Changing a minibinder against a Nocardia tail assembly chaperone

The binder covered a patch of the Nocardia tail assembly chaperone made of two helical stretches and their neighboring loops. This surface offered leucines, small side chains and exposed backbone, bordered by aspartates and an arginine.

Target sequence: MAAKKVAKPVSRWEALKREAKKNYSAPDPYVFDGANPPVEITAPDTLERSLALASMLDSRGGIAIRDMEPMILALVGRDAFPVVWDAIRDEPVDVAMALIDDINRHFDAVPDAGADDLPGGESAS

Starting binder, 91 residues: SKLVEELKELIEEAKKGKIKFNFEFIKEFWKKVDKLIEKGDVDGLEEVVNYFYKAISNPEVLKKFGRPIYRLMPFKVYKGLLEELEELRRR

Folding the sequences together gives this model.
């Protein structure tokens, strides 16, 4: 009997995931260089992180102050959070707000070429 | 009204993927809605609320809104619009 190791069949679960994600492309991570070594922050696009963020945001995209710590956890993710928190916990709140804004700008960036070749390509997208 | 047409145009641009339904969009959208509220334009606000609901109830439109959080946020925005409409009606 000759046992050959060939590519194993894709499970039904793997096929479902591939089809559901066929049009998803993960953005480049945000590199937080307030730590040594620097820490990569992935986009908050998993079910857990995106639901946590959405659950804490009001209808206008605002957040209650008491939710800032869990919001930062969801925004930066479980792996990056201890490092990010240690960098900001002893700074004025303005530093945390600036970091949040910078991370959001990074993941919301849309290339200015191609899709935005229309007049007024400076629109806030 | 002019504000109503501007709001519908914002919704149409998002439906077509010409503008991303992101936090900046939500901020700009609410800025114009707040002007309708300040004017007491119940009928205008109702028209915008209905137009927005029609757009987000279409799954093919939601796919164009971008990253997963921006597919969840439209429902929270809609709830906020309904609350403002009900408040405006009570004035």
């Amino acid at each position: 009997m000759a046992a050959k190791k060939v590519a194993k069949p894709v499970s039904r679960w793997e096929a479902l995931k591939r089809e559901a994600k066929k049009n998803y492309s993960a953005p480049d991570p945000y590199v937080f260089d307030g730590a040594n070594p620097p820490v990569e922050i992935t986009a908050p696009d998993t079910l857990e992180r995106s639901l946590a963020l959405a659950s804490m945001l009001d209808s206008r995209g605002g957040i209650a102050i008491r939710d800032m710590e869990p919001m930062i956890l969801a925004l930066v993710g479980r792996d990056a959070f201890p490092v990010v928190w240690d960098a900001i916990r002893d700074e004025p709140v303005d530093v945390a707000m600036a970091l949040i804004d910078d991370i959001n700008r990074h993941f919301d960036a849309v290339p200015d070429a191609g899709a935005d070749d229309l007049p007024g390509g400076e629109s806030a997208s | 009204s002019k504000l109503v047409e501007e709001l519908k145009e914002l919704i149409e641009e998002a439906k077509k993927g010409k503008i991303k339904f992101n936090f900046e969009f939500i901020k700009e959208f609410w800025k114009k809605v707040d002007k309708l509220i300040e004017k007491g334009d119940v009928d205008g606000l109702e028209e915008v609320v209905n137009y927005f609901y029609k757009a987000i109830s279409n799954p093919e439109v939601l796919k164009k809104f971008g990253r997963p959080i921006y597919r969840l946020m439209p429902f929270k925005v809609y709830k906020g619009l309904l609350e403002e409409l009900e408040e405006l009606r009570r004035r």

Binder I69, L72 and M73 lay along the target stretch from S50 to L57. On one side, binder D34 and E84 paired with target R60, and on the other, binder R67 paired with target D45 and D108. All structures and outcomes here were computed, with each change judged by how a prediction model scored the interface.

The first design combined N22M, F23Y, D34E and P68L, and it ranked lower than the start. Binder Y23 traded the phenylalanine's contact with target L57 for hydrogen bonds to D101 and R105, while E34 kept the salt bridge to target R60. Binder L68 moved from target D45 to S50, and binder L72 lost touch with target S50 and L51. The new polar bonds may not have repaid that lost packing.

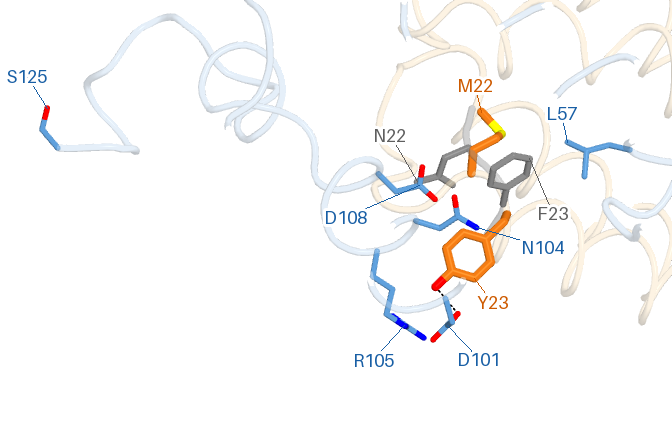
F23Y and N22M near target L57, D101, R105 and D108, with old side chains in gray, new ones in orange and target residues in blue. The close-ups each come from a single predicted structure, whose polar contacts are dashed; the discussion ignores those that don't recur across predictions.

With K20R, F23Q, K31E and P74A, predicted binding was improved. In a binder loop, R20 rested against target V110, which the lysine had only grazed, and neighboring N22 settled against target D108. Binder Q23 made only light contacts, and positions 31 and 74 had no lasting ones. The arginine's broad end group may have helped, though no substitution was isolated. All four were carried forward.

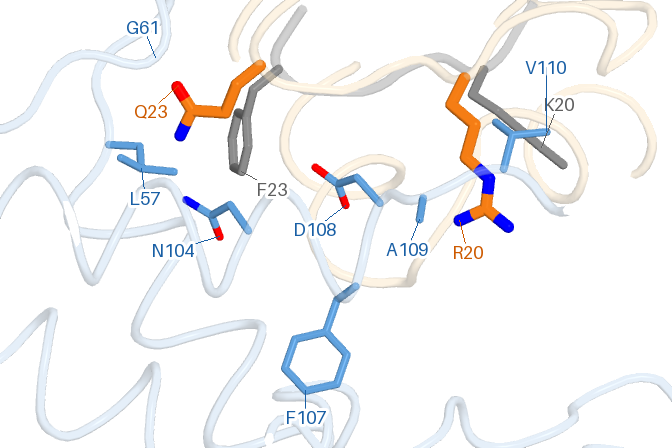
K20R and F23Q with target L57, G61, N104, D108 and V110.

R20Y, W30R, D34L and P68W together had a strongly negative predicted effect, and the binder could not be placed reliably. Binder W30 had hydrogen-bonded to the backbone of target S59 and lain against R60. Putting arginine there while removing the acid at 34 plausibly made this region repel target R60, although the other substitutions could also have contributed.

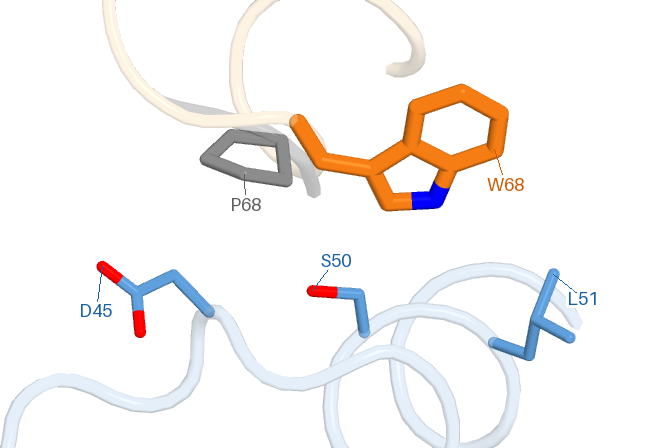
P68W beside target D45, S50 and L51.

A design with Q23R, I26E, L72Y and E84R was inferior by the score. Binder R23 gained bonds to target N104 and D108, and Y72 kept the leucine's partners. However, binder E26 gave up most of the isoleucine's contact with target R60, and R84 replaced a salt bridge to that arginine with a nearby positive charge. These losses probably outweighed the gains.

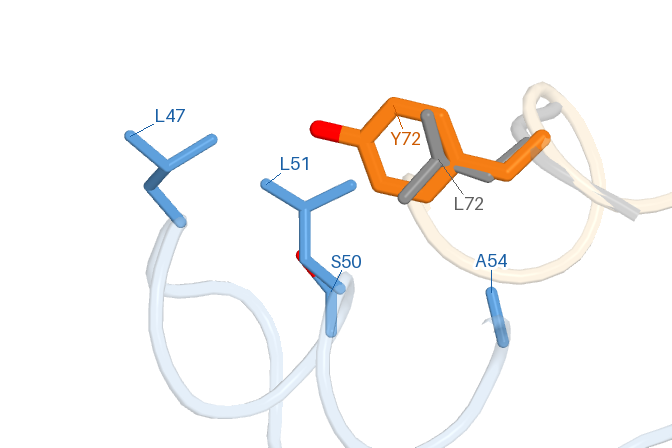
L72Y among target L47, S50, L51 and A54.

Predicted affinity increased with A14L, V49I, I69Y and M73L. Binder positions 14 and 49 made no regular contact with the target. Binder Y69 lay on target S50 and L53, and L73 on target L57, as their predecessors had. Elsewhere, binder R20 and N22 gained hydrogen bonds to target D108, while binder R67 lost its salt bridge to it. Larger or less flexible side chains may have seated the binder better, and this became the best design so far.

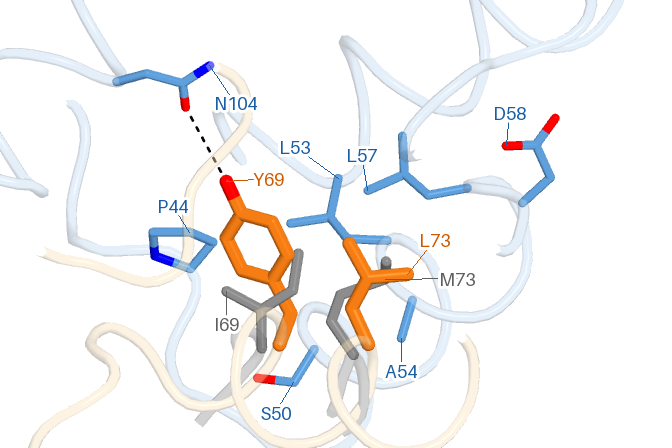
I69Y and M73L with target P44, S50, L53, L57 and N104.

Q23F alone restored the starting residue, and the design ranked lower. The binder's glutamine had by now been hydrogen-bonding to the backbone of target G61. Phenylalanine touched target L57 and G61 but could not form that bond, and binder N22 lost its bond to target D108. This suggested that a well-placed polar group was worth more here than extra nonpolar contact.

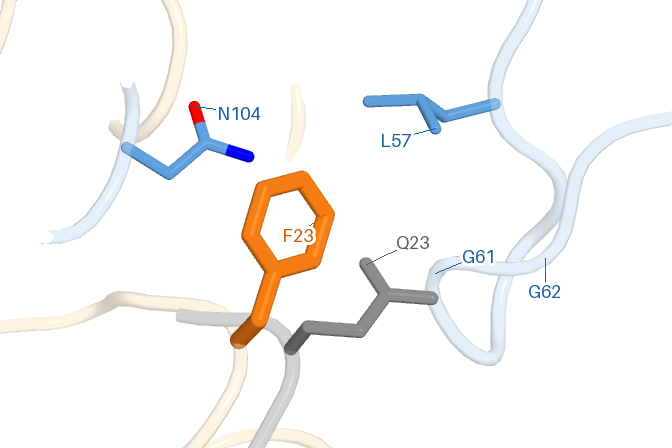
Q23F near target L57, G61 and N104.

Predicted binding was reduced by R20K, R67A, L73Q and K76R. Binder K20 lacked the arginine's hydrogen bonds to the backbone of target D108 and A109. Binder A67 was too short to pair with target D45 or reach P27 and F107. Binder Q73 added a backbone bond to target D58, while R76 lost one to target S55. Several useful contacts vanished together, so none could be blamed alone.

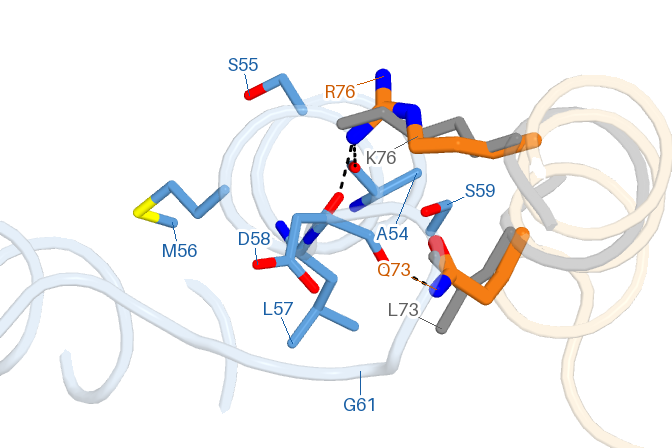
K76R and L73Q along the target stretch from A54 to S59.

The single substitution Y69V was inferior by the score. The binder's valine still touched target S50 and L53 and added A54, but binder R20 and N22 both lost contacts with target D108. The large ring may therefore have helped position the rest of the binder.

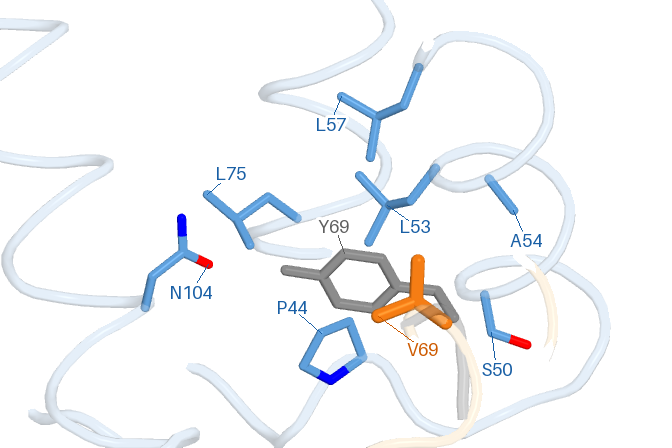
Y69V with target P44, S50, L53, A54 and N104.

I26V, Y70K, L72Y and V77Y left predicted binding essentially unchanged. Binder K70 made a salt bridge with target D108, where tyrosine had only rested against it, and Y77 reached target S59, R60 and the backbone of G61. The shorter binder V26 largely lost target R60, while Y72 still covered target L51 and A54. Gains and losses may have cancelled, and the substitutions were not kept.

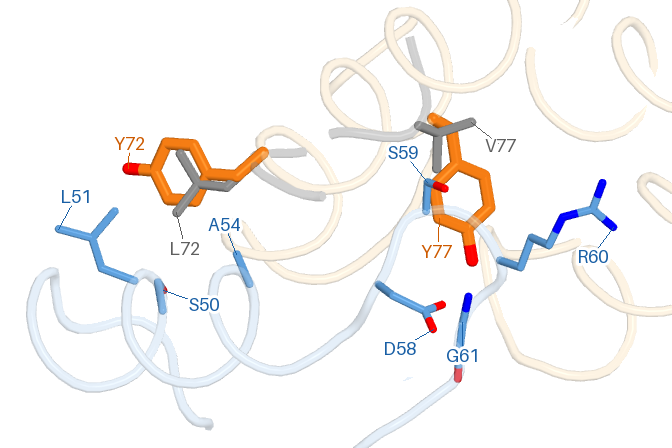
L72Y and V77Y with target S50, L51, A54, S59, R60 and G61.

The combination R20Q, D34E, R67E and L73I ranked far lower and yielded no dependable binding arrangement. It removed two binder arginines that had faced acidic parts of the target. Placing binder E67 where arginine had paired with target D45 was a likely source of repulsion.

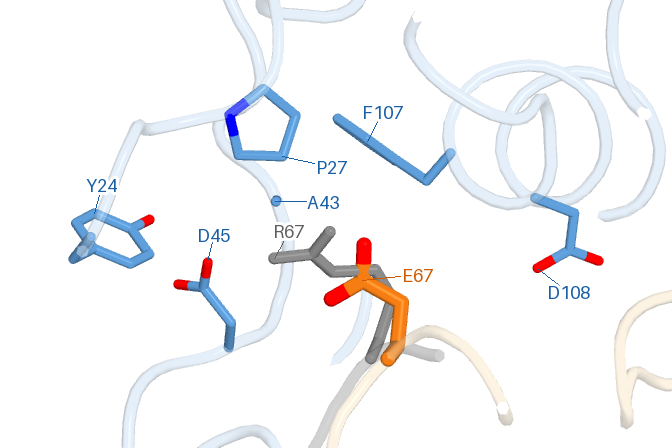
R67E near target P27, D45, F107 and D108.

With V77I alone, predicted affinity decreased sharply. The binder's isoleucine pressed on target S59, which valine had only brushed, and binder N22 lost its bond to target D108. These small differences did not explain so large a drop, especially as the preceding Y77 design had accommodated a bigger residue and lost the same bond.

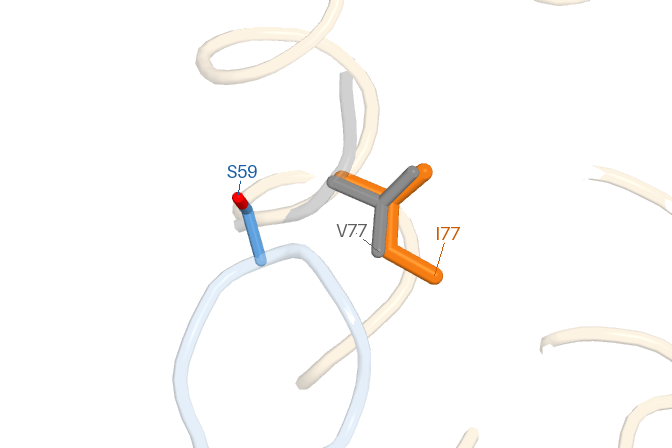
V77I next to target S59.

Y70R, also made alone, was superior by the score. The binder's arginine turned a simple contact with target D108 into a salt bridge, even as binder N22 lost its bond to that residue. Charge pairing was the likely benefit. Lysine had made the same bridge in a design that showed no net change, but its companion substitutions could have masked a gain. Y70R was carried forward.

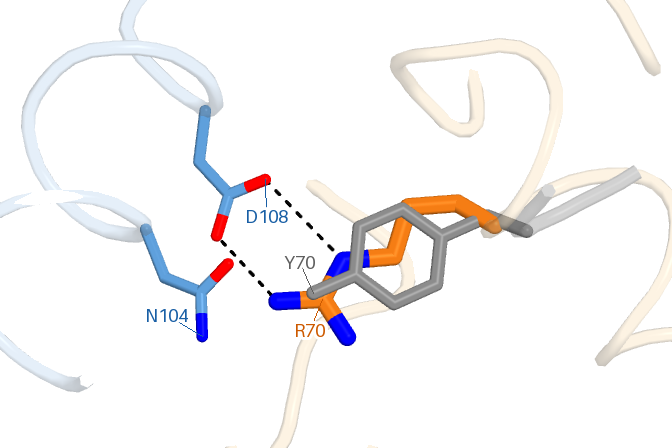
Y70R with target N104 and D108.

For K18N, W30Y, Y69P and G80K, the predicted effect was strongly negative. The binder shifted on the target, and its Y30 lacked the tryptophan's bond to the backbone of target S59. In the best design so far, binder Y69 also reached target L57 and hydrogen-bonded to N104, and proline did neither. Binder R20 and Q23 lost their backbone bonds too, suggesting a broad disturbance of the fit.

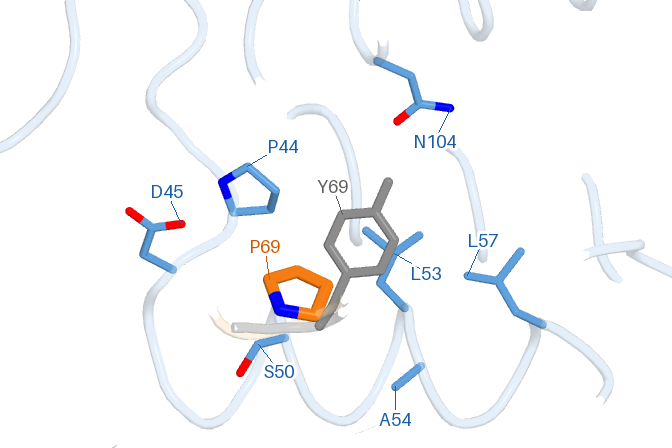
Y69P among target P44, S50, L53, L57 and N104.

L73K on its own reduced predicted binding. The binder's lysine still touched target L57 and added hydrogen bonds to the backbone of L57 and D58, but binder Y69 lost contact with target L57. A nonpolar neighbor seemed to suit that leucine better, perhaps because a charged group is costly to withdraw from water.

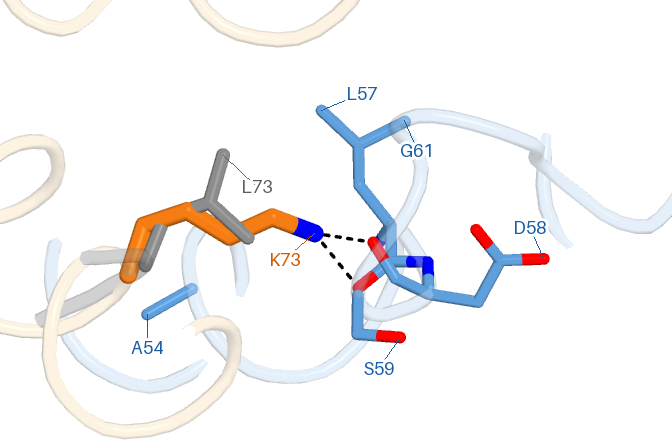
L73K beside target A54, L57 and D58.

A design carrying K64L, R67H, K76H and V77H was far inferior by the score. Binder H67 kept only a hydrogen bond in place of the salt bridge to target D45. Binder H76 lost the lysine's bonds to the backbone of target A54, S55 and L57, and binder Y69 lost several partners, despite new contacts from H77 to target S59 and R60. Histidine, shorter and mostly uncharged, was probably a poor replacement for the long basic side chains.

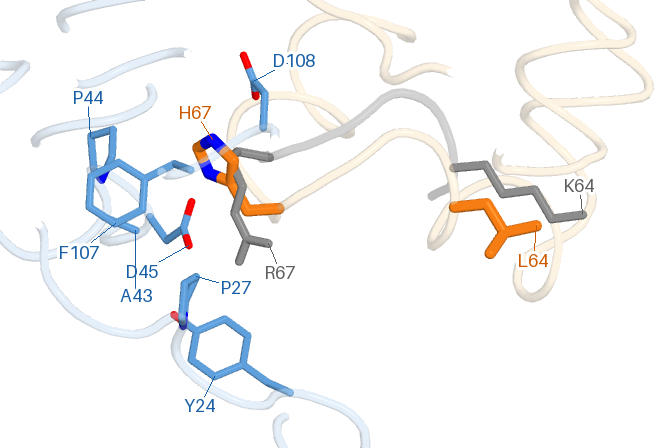
R67H and K64L with target P27, P44, D45 and F107.

Predicted affinity decreased steeply with R20Y, L72F, L73E and V77P. Binder Y20 lost the arginine's hold on target D108 and V110, and F72 shifted from target A54 toward L47. Binder E73 put a charge against target A54 and L57, while proline at 77 may have distorted the binder's helix. Any of these could have contributed.

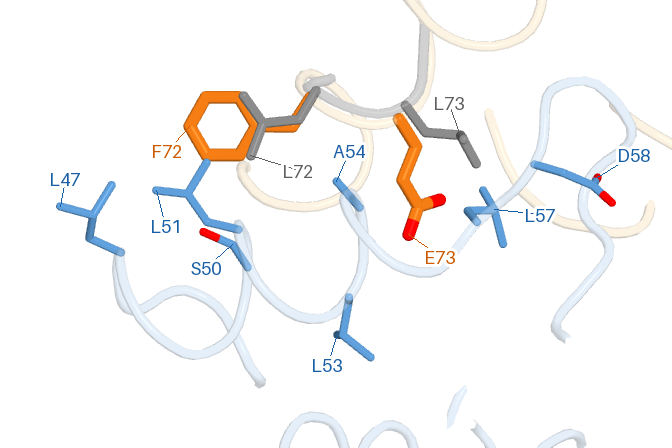
L72F and L73E along target L47, S50, L51, A54 and L57.

The best design overall was the one completed by Y70R, which also carried A14L, K20R, F23Q, K31E, V49I, I69Y, M73L and P74A. It ranked far higher than the start, and its interface was predicted with confidence.

Final binder: SKLVEELKELIEELKKGKIRFNQEFIKEFWEKVDKLIEKGDVDGLEEVINYFYKAISNPEVLKKFGRPYRRLLAFKVYKGLLEELEELRRR

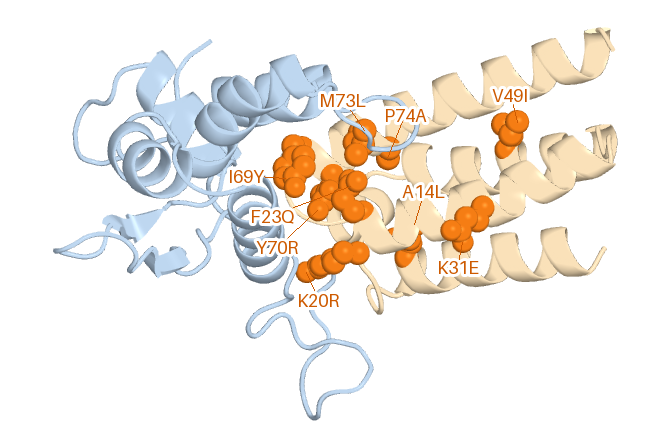
The final complex, with the target in pale blue, the binder in pale orange and side chains that differ from the start as orange spheres.

The predictions favored a binder that covered target S50 to L57 with tyrosine at 69 and leucines at 72 and 73, and placed arginine at 70 against target D108 and glutamine at 23 against the backbone of G61. Single substitutions supported the choices at 23, 69, 70 and 73. Evidence from combined changes also favored binder R67 facing target D45, R20 and K76 bonding to exposed backbone, and I26, W30, D34 and E84 surrounding target R60.

The predictions argued against like charges near target R60 or D45, a charged residue at binder position 73, a small one at 69, and isoleucine in place of valine at 77. They favored extra contacts only in some settings, as several designs gained hydrogen bonds and still ranked lower.